# Changing a minibinder against a DUF86 domain-containing protein

The target is a DUF86 domain-containing protein from Cyanophyceae.

Target sequence: MTKRSLLEYLDDILETIADIETFTDAVDFNQFQQNREKVLAVIKSIEILGEAVKKIPDEIREKHPQISWRSIAGMRDI

Starting binder: SRRLRRRIRRLRRRIRREAERAVQSSSPNGNSFLLRIFSWLLKVLRILNIILPEVTADEGDEEDEEEDEEEEAELDAAEEAIEAAIAAIA

This is the structural model for those sequences.
Amino acid sequence: MTKRSLLEYLDDILETIADIETFTDAVDFNQFQQNREKVLAVIKSIEILGEAVKKIPDEIREKHPQISWRSIAGMRDI
Amino acid sequence: SRRLRRRIRRLRRRIRREAERAVQSSSPNGNSFLLRIFSWLLKVLRILNIILPEVTADEGDEEDEEEDEEEEAELDAAEEAIEAAIAAIA
């Protein structure tokens, strides 16, 4: 994976995080759960984010062994 | 790189605030989904902040390190509080 491609994935990750924040902003959490459209959009965004995170090269992961890469893998199960 | 780092930090602050609101308004079953999402997003953002120099290897961001250190410590403390609150709900 090239450095330019990784920057593109970083942009995708940040945009997807911003989307999730937008979907959950300005609403009560009970109201959020009742809004099926927003809930489905958040679930889709989480799926997209999880796939983008998987594309972080092993080369990068090896340079940062202090990072618990395992801790970011578990969220997909919600 | 500096712009991306500031965007990451801004998102960490916003998501922290949403997580804090969720903890304060939580019911045992209703908010754990969103709290887990927020906790995960903060972890991803922290990891992105750590690897950002690797991604942008041609940039020198050293003049901002002291400012980053202080805010990083604040965000780390906020994340620990959110994780503790989530554990208390479970």
């Amino acid at each position: 994976m090239t450095k330019r491609s990784l920057l593109e994935y970083l942009d995708d990750i940040l945009e997807t995080i911003a989307d999730i924040e937008t979907f959950t902003d300005a609403v009560d959490f009970n109201q959020f759960q009742q809004n099926r459209e927003k809930v489905l959009a958040v679930i889709k965004s989480i799926e997209i984010l999880g796939e983008a995170v998987k594309k972080i090269p092993d080369e990068i992961r090896e340079k940062h062994p202090q990072i618990s890469w395992r801790s970011i893998a578990g969220m997909r199960d919600i | 790189s500096r712009r991306l780092r500031r965007r990451i930090r801004r998102l960490r602050r916003r998501i922290r605030r949403e997580a804090e609101r969720a903890v304060q308004s939580s019911s045992p079953n209703g908010n754990s989904f969103l709290l887990r999402i927020f906790s995960w997003l903060l972890k991803v953002l922290r990891i992105l902040n750590i690897i950002l120099p690797e991604v942008t290897a041609d940039e020198g961001d050293e003049e901002d390190e002291e400012e980053d250190e202080e805010e990083e410590a604040e965000l780390d403390a906020a994340e620990e509080a959110i994780e503790a609150a989530i554990a208390a709900i479970a």

Every structure here, and every rise or fall in binding, comes from computation and has not been checked by experiment.

## Round 1: tyrosine in place of Arg14, serine in place of Glu18, methionine in place of Trp40

In the starting binder, our first template, Arg14 pairs with the target's Glu21 and Asp25, Glu18 crowds those same acids, and Trp40 rests among target residues including Ile46, Leu49 and Ile72. Are these changes likely to strengthen binding?

No, they are probably neutral, so the template stays. Ser18 removes the repulsion, but Tyr14 forfeits the salt bridges and Met40 loses a hydrogen bond to the target's Ile72 backbone. Gain and loss may cancel.

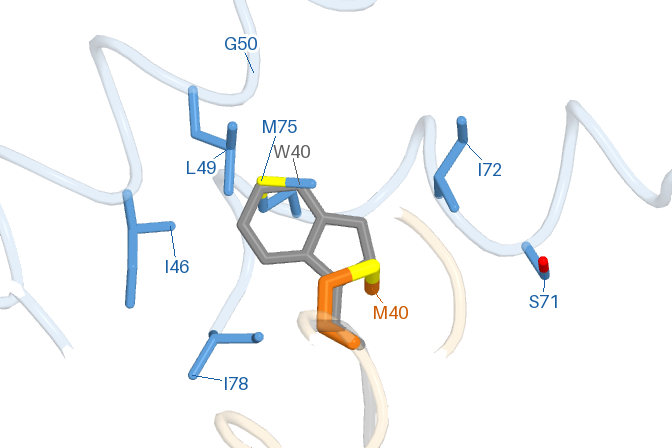
Methionine (orange, new) in place of Trp40 (gray, old), with target residues including Ile46, Ile72 and Met75 in blue. Throughout, dashed lines are the polar contacts of just the one model drawn; the text counts only contacts that most of the models share.

## Round 2: tryptophan in place of Glu18, methionine in place of Phe33, leucine in place of Lys43

The binder's Glu18 hydrogen-bonds to target Thr24, Phe33 meets target Phe32 and Ile78, and Lys43 grazes target Ser71 and Ile72. What do these changes do to affinity?

They lower it sharply in the prediction. Trp18 reaches the target's Val27 and Phe32, and Leu43 meets its Ile72, while Met33 turns to its Ile43. Losing the aromatic ring at binder position 33 may be part of the cost.

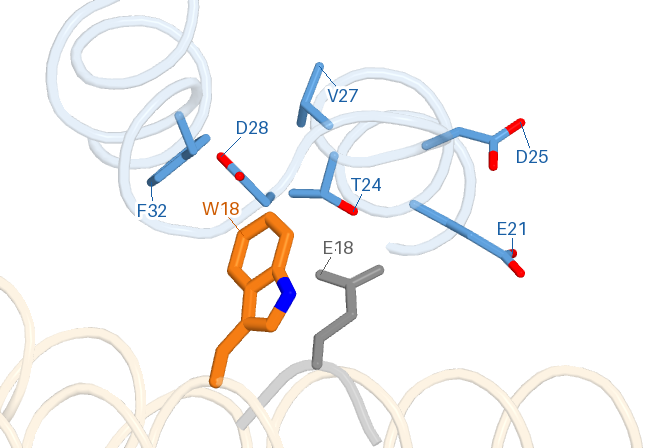
Tryptophan in place of Glu18, near target Thr24, Val27 and Phe32.

## Round 3: tryptophan in place of Ile37, alanine in place of Glu54, tryptophan in place of Thr56

Along the binder's second helix, Ile37 lies against target Ile46 and Ile78, Glu54 pairs with target Lys63, and Thr56 brushes target Leu7. Is this variant worse at binding than the template?

Yes, it is predicted to be far worse. No reliable bound arrangement emerges, so contacts cannot explain why, though two bulky rings may be hard to accommodate.

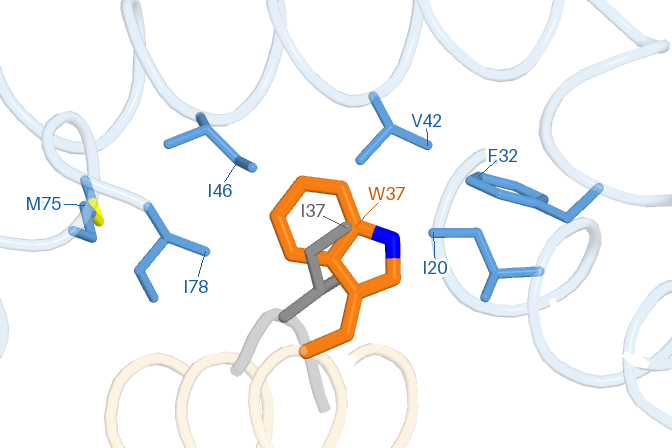
Tryptophan in place of Ile37, with target Ile46, Met75 and Ile78.

## Round 4: lysine in place of Arg7, leucine in place of Ala22, isoleucine in place of Val44

The binder's Arg7 only skims target Leu14, Glu15 and Ala18, Ala22 has no lasting partner, and Val44 touches target Ile72. Does this variant bind more tightly than the template?

Yes, tighter binding is predicted, and it becomes the template. Lys7 forms salt bridges with target Asp11 and Glu15, Leu22 meets target Asp28, and Ile44 adds target Ile17, Leu49 and Val53. Isoleucine's extra carbon plausibly fills a hydrophobic gap, though any of the changes could contribute.

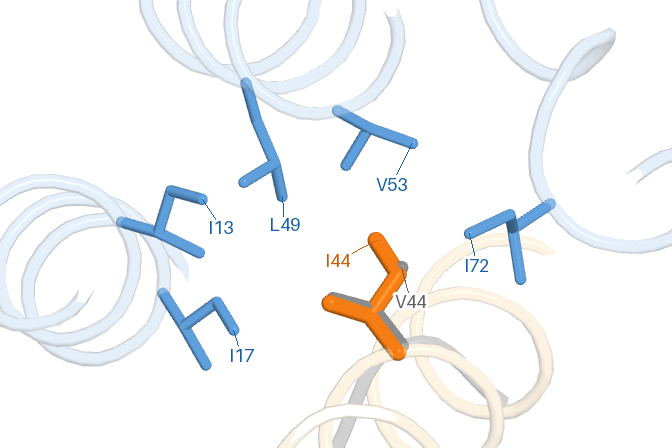
Isoleucine in place of Val44, among target Ile17, Leu49, Val53 and Ile72.

## Round 5: tryptophan in place of Lys7, tyrosine in place of Glu18, phenylalanine in place of Leu34

The binder's Lys7 holds those salt bridges, Glu18 bonds to the target's Ala26 backbone, and Leu34 nestles among target Thr24, Asp28, Phe29 and Phe32. Are these aromatics likely to strengthen binding?

No, they probably weaken it. The binder shifts: Trp7 and Tyr18 find new hydrogen bonds, but the Lys7 bridges vanish, and Phe34 now meets target Phe29, Gln33 and Val39. The rings may displace a better fit.

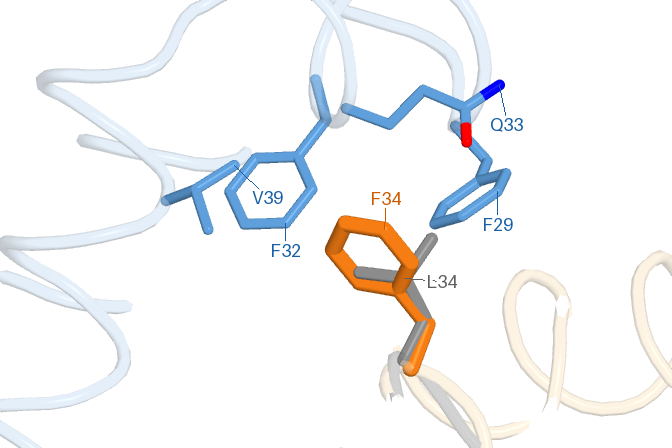
Phenylalanine in place of Leu34, near target Phe29, Gln33 and Val39, with the old binder overlaid on the new pose.

## Round 6: leucine in place of Glu18, tyrosine in place of Asn31, glutamine in place of Leu41

The binder's Glu18 sits near target Asp25, Asn31 bonds to the target's Phe29 backbone, and Leu41 covers target Ile17 and Ile20. What happens to affinity?

It is predicted to stay about the same, and the template stands. Leu18 removes a like-charge encounter, Tyr31 bonds to the target's Asn30 backbone, and Gln41 keeps leucine's partners while bonding to the target's Ile17 backbone. That bond may offset placing a polar group among hydrophobic ones.

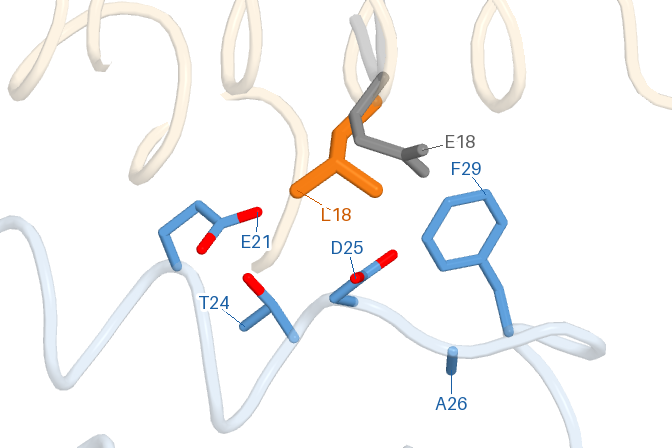
Leucine in place of Glu18, beside target Glu21, Asp25 and Phe29.

## Round 7: tyrosine in place of Arg14, methionine in place of Arg21, tyrosine in place of Phe38

The binder's Arg14 pairs with target Glu21, Arg21 holds the target loop at Ala26 and Val27, and Phe38 leans on target Thr24. Is this variant a poorer binder than the template?

Yes, by prediction. Tyr38 adds hydrogen bonds to target Thr24, but Tyr14 loses the salt bridge and Met21 lets go of the loop. Those losses seem to outweigh the new bonds.

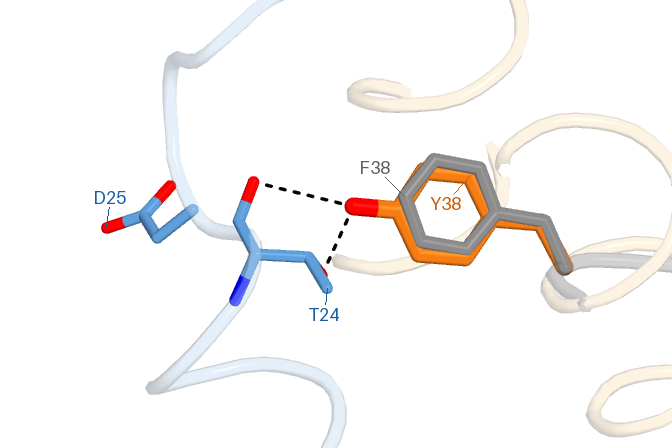
Tyrosine in place of Phe38, beside target Thr24 and Asp25.

## Round 8: tryptophan in place of Arg21, tyrosine in place of Phe33, alanine in place of Ile47

The binder's Arg21 holds that loop, Phe33 meets target Phe29 and Phe32, and Ile47 touches target Ile67, Trp69 and Ile72. Does this variant bind more tightly?

Yes, it is expected to, and it becomes the template. Trp21 spreads across target Ala26, Val27 and Asp28, Tyr33 adds target Ile78, and Ala47 keeps only target Ile67. Broader aromatic contact may more than repay what alanine gives up.

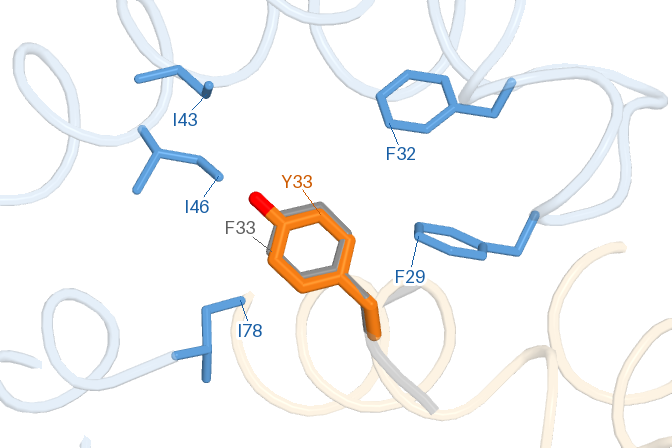
Tyrosine in place of Phe33, among target Phe29, Phe32 and Ile78.

## Round 9: isoleucine in place of Leu34, phenylalanine in place of Ala47, isoleucine in place of Val55

The binder's Leu34 touches target Thr24, Asp28, Phe29 and Phe32, Ala47 meets target Ile67, and Val55 sits on target Leu6, Leu7 and Leu10. Are these changes predicted to strengthen binding?

No, they are expected to weaken it. Phe47 gains target Ile56 and Ile72, but Ile34 loses target Thr24, and Ile55 trades target Leu10 for Lys3. All three positions stay hydrophobic, so shape is the likely problem.

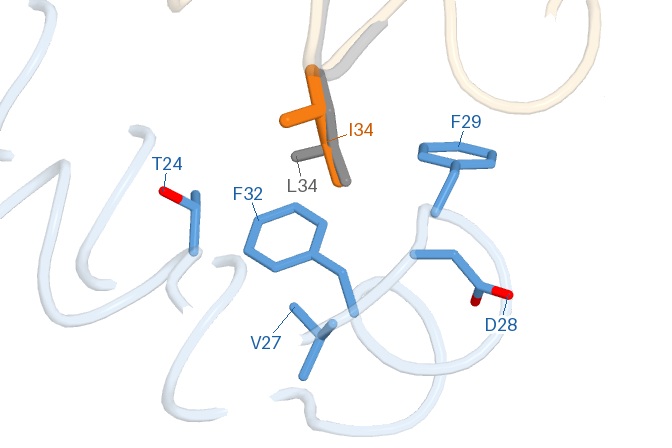
Isoleucine in place of Leu34, near target Thr24, Phe29 and Phe32.

## Round 10: arginine in place of Glu18, asparagine in place of Arg36, lysine in place of Ile51

The binder's Glu18 faces target Glu21 and Asp25, Arg36 grazes target Met75 and Ile78, and Ile51 contacts target Ile60, His64 and Trp69. What do these changes do to affinity?

They lower the predicted affinity. Arg18 bonds to the target's Thr24 backbone, and Asn36 hardly engages. Lys51 pairs with target Glu59 but abandons the target's His64 and Trp69, perhaps a poor exchange for hydrophobic contact.

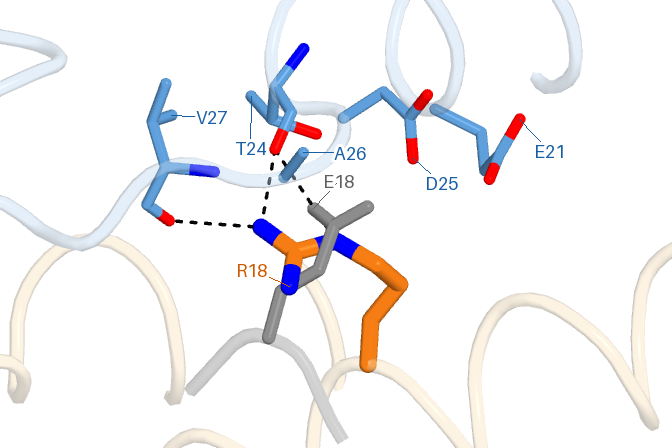
Arginine in place of Glu18, near target Glu21, Thr24 and Asp25.

## Round 11: lysine in place of Leu11, arginine in place of Glu18, leucine in place of Ile44

The binder's Leu11 covers target Leu14, Ile17 and Ala18, Glu18 faces the same acids, and Ile44 spans target Ile17, Leu49, Val53 and Ile72. Is this variant worse than the template?

Yes, its computed binding is much worse. Lys11 and Arg18 form salt bridges with target Glu21 and Asp25 respectively, yet Lys11 and Leu44 both leave target Ile17, and Leu44 also leaves target Ile72. Charge pairing apparently cannot replace that packing.

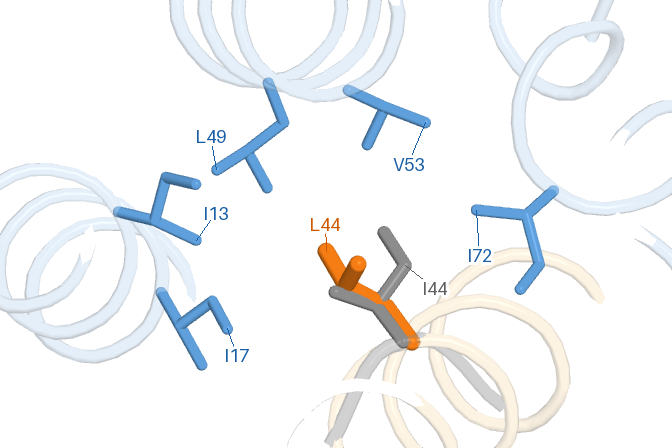
Leucine in place of Ile44, among target Ile17, Leu49, Val53 and Ile72.

## Round 12: threonine in place of Ile8, arginine in place of Trp21, phenylalanine in place of Trp40

The binder's Ile8 touches target Leu14, Trp21 covers the target loop, and Trp40 bonds to the target's Ile72 backbone amid hydrophobic neighbours. Does this variant bind more tightly?

No, modelled binding is essentially unchanged, and the template stays. Thr8 and Arg21 largely disengage, while Phe40 loses the hydrogen bond but retains target Ile46, Ile72 and Met75. A smaller ring may suffice, though the contacts do not explain why the losses cost so little.

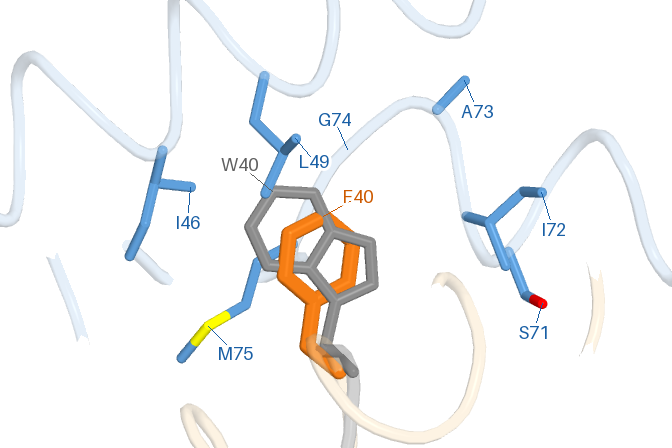
Phenylalanine in place of Trp40, near target Ile46, Ile72 and Met75.

## Round 13: lysine in place of Glu18, threonine in place of Ile37, methionine in place of Ile50

The binder's Glu18 adjoins target Glu21 and Asp25, Ile37 meets target Ile46, Met75 and Ile78, and Ile50 touches target His64 and Ile67. Are these changes likely to strengthen binding?

No, they probably weaken it. Lys18 pairs with both acids, but Thr37 scarcely reaches the target, and Met50 exchanges target His64 for Gln66. Lost hydrophobic contact may again outweigh matched charges.

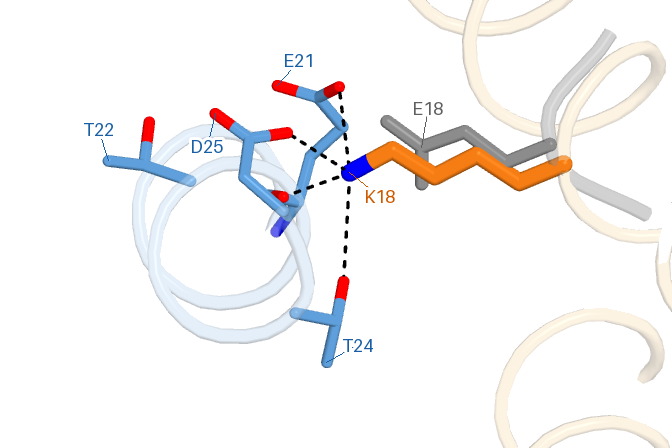
Lysine in place of Glu18, beside target Glu21, Thr24 and Asp25.

## Round 14: threonine in place of Ile8, phenylalanine in place of Tyr33

The binder's Ile8 rests on target Leu14, and Tyr33 on target Phe29, Phe32 and Ile78. What does this pair do to affinity?

It is predicted to lower it. Thr8 only brushes its partner, and Phe33 loses target Ile78. Since Thr8 also appears in the neutral round 12, suspicion falls on removing tyrosine's hydroxyl, though neither change is tested alone.

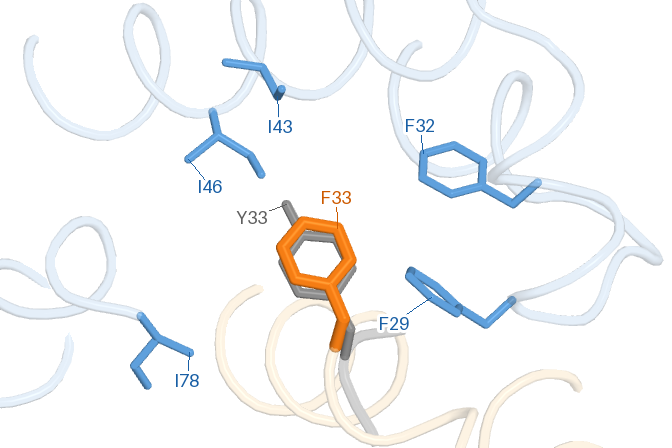
Phenylalanine in place of Tyr33, near target Phe29, Phe32 and Ile78.

## Round 15: valine in place of Ile44, histidine in place of Leu48, phenylalanine in place of Leu52

The binder's Ile44 reaches from target Ile17 to Ile72, Leu48 touches target Leu14, and Leu52 skims target Leu7 and Leu10. Is this variant worse at binding?

Yes, far worse by prediction, with no trustworthy placement from which to read contacts. The starting binder docks with Val44, so polar His48, bulky Phe52 or the combination may be responsible.

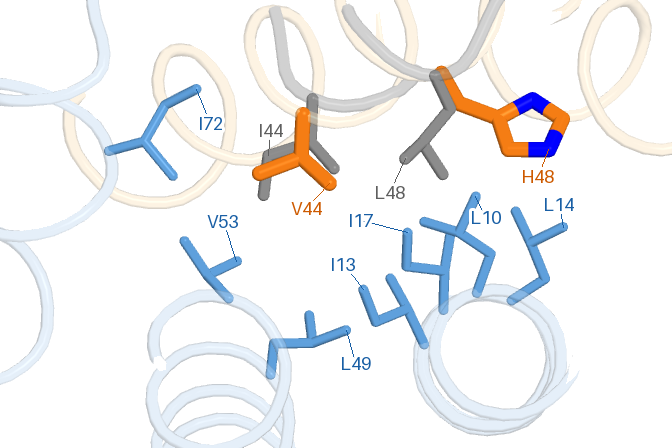
Valine in place of Ile44 and histidine in place of Leu48, with target Leu14, Ile17 and Ile72.

## Round 16: glutamine in place of Glu18, glycine in place of Ser25, valine in place of Ala47

The binder's Glu18 borders target Glu21 and Asp25, its loop residue Ser25 has no regular partner, and Ala47 touches target Ile67. Does this variant bind more tightly than the template?

No, predicted binding is comparable, and the template is kept. Gln18 hydrogen-bonds to target Asp25, Gly25 stays unengaged, and Val47 adds target Trp69 and Ile72. These contacts look helpful, so they leave the result unexplained.

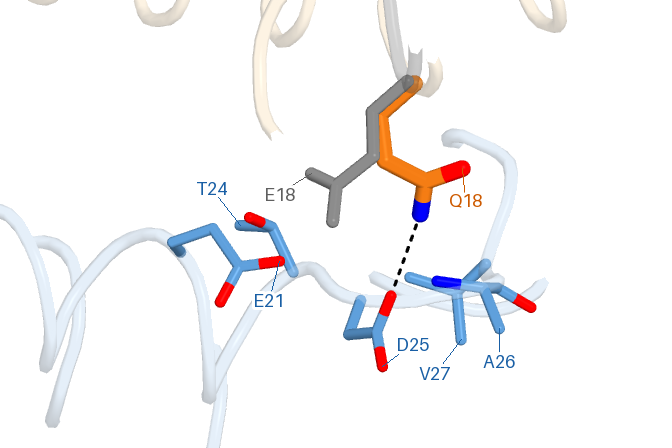
Glutamine in place of Glu18, near target Glu21, Thr24 and Asp25.

## Round 17: valine in place of Leu52, asparagine in place of Glu72

The binder's Leu52 grazes target Leu7 and Leu10, while Glu72, on its third helix, makes no lasting contact. Are these changes likely to strengthen binding?

Yes, likely, and this becomes the template. Val52 only brushes target Leu10, and Asn72 remains unengaged. Binder Thr56 settles onto target Leu7, while Glu54 loses its bridge to target Lys63. The smaller valine may let the helix seat differently, but the contacts offer no clear explanation.

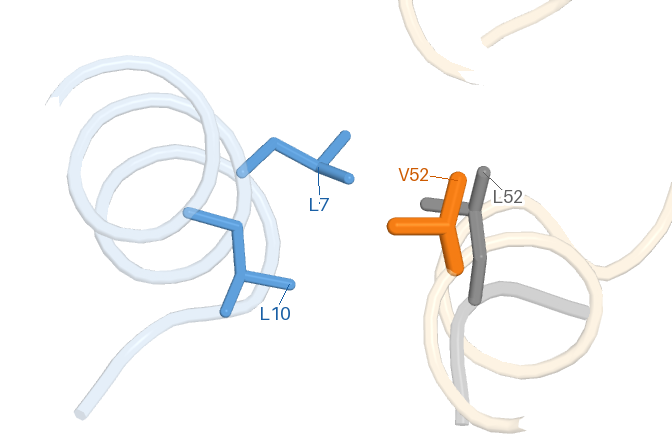
Valine in place of Leu52, beside target Leu7 and Leu10.

## Round 18: arginine in place of Leu4, glutamate in place of Asn31, methionine in place of Leu34

The binder's Leu4 touches target Asp11 and Leu14, Asn31 bonds to the target's Phe29 backbone, and Leu34 fits among target Thr24, Asp28, Phe29 and Phe32. What happens to affinity?

The computed affinity falls steeply. Arg4 pairs with target Asp11 while binder Lys7 loses both salt bridges, suggesting competition. Glu31 lacks the backbone bond and Met34 loses target Asp28, either of which may add to the damage.

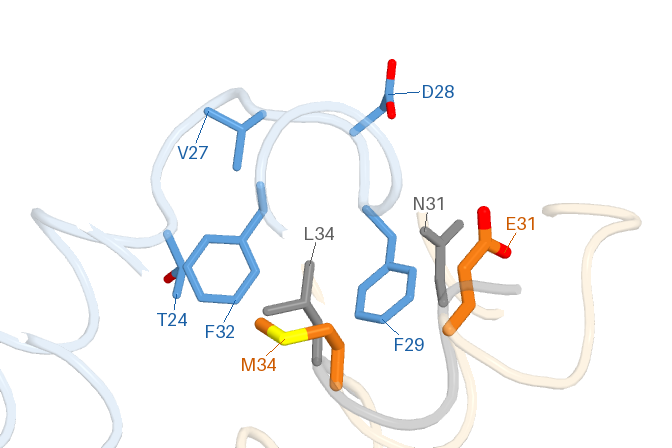
Methionine in place of Leu34 and glutamate in place of Asn31, near target Asp28, Phe29 and Phe32.

## What does this target want from a binder?

The best design is the round 17 template, predicted to bind far better than the start. It carries Lys7, Leu22 and Ile44 from round 4, Trp21, Tyr33 and Ala47 from round 8, and Val52 and Asn72 from round 17.

Final binder: SRRLRRKIRRLRRRIRREAEWLVQSSSPNGNSYLLRIFSWLLKILRALNIIVPEVTADEGDEEDEEEDEEENAELDAAEEAIEAAIAAIA

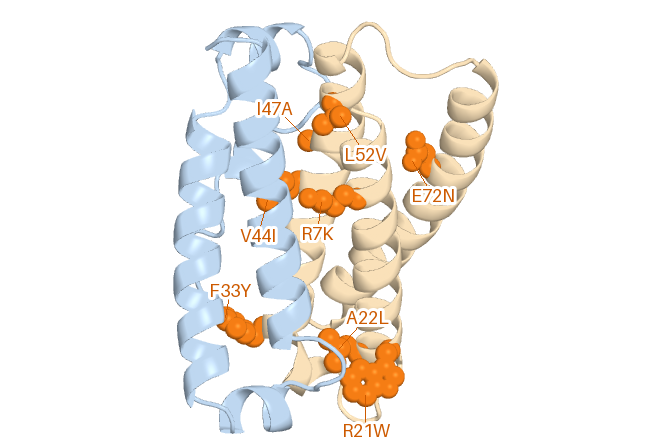
The final complex, with the target pale blue, the binder pale orange and side chains that differ from the start as orange spheres.

Because changes come in groups, each positional preference is an inference. Above all, the predictions favor closely fitted hydrophobic side chains on the binder's second helix: Leu34 by target Phe29 and Phe32, Ile37 on target Ile46, and Ile44 among target Ile17, Leu49, Val53 and Ile72. Tyrosine suits binder position 33, while position 40 seems to accept tryptophan, phenylalanine or methionine, and position 47 alanine or valine.

On the binder's first helix, they favor Leu11 over target Ile17, Trp21 and Leu22 along the target loop from Ala26 to Asp28, and well-placed positive charges: Lys7 for target Asp11 and Glu15, and Arg14 for target Glu21 and Asp25.

The predictions discourage polar replacements at binder positions 11, 37, 48 and 51, reshaping Leu34 or Ile44, and adding a rival positive charge near Lys7. They also discourage aromatic or positive residues at binder position 18, despite the acids opposite. Against this target, new salt bridges are not expected to repay lost hydrophobic fit.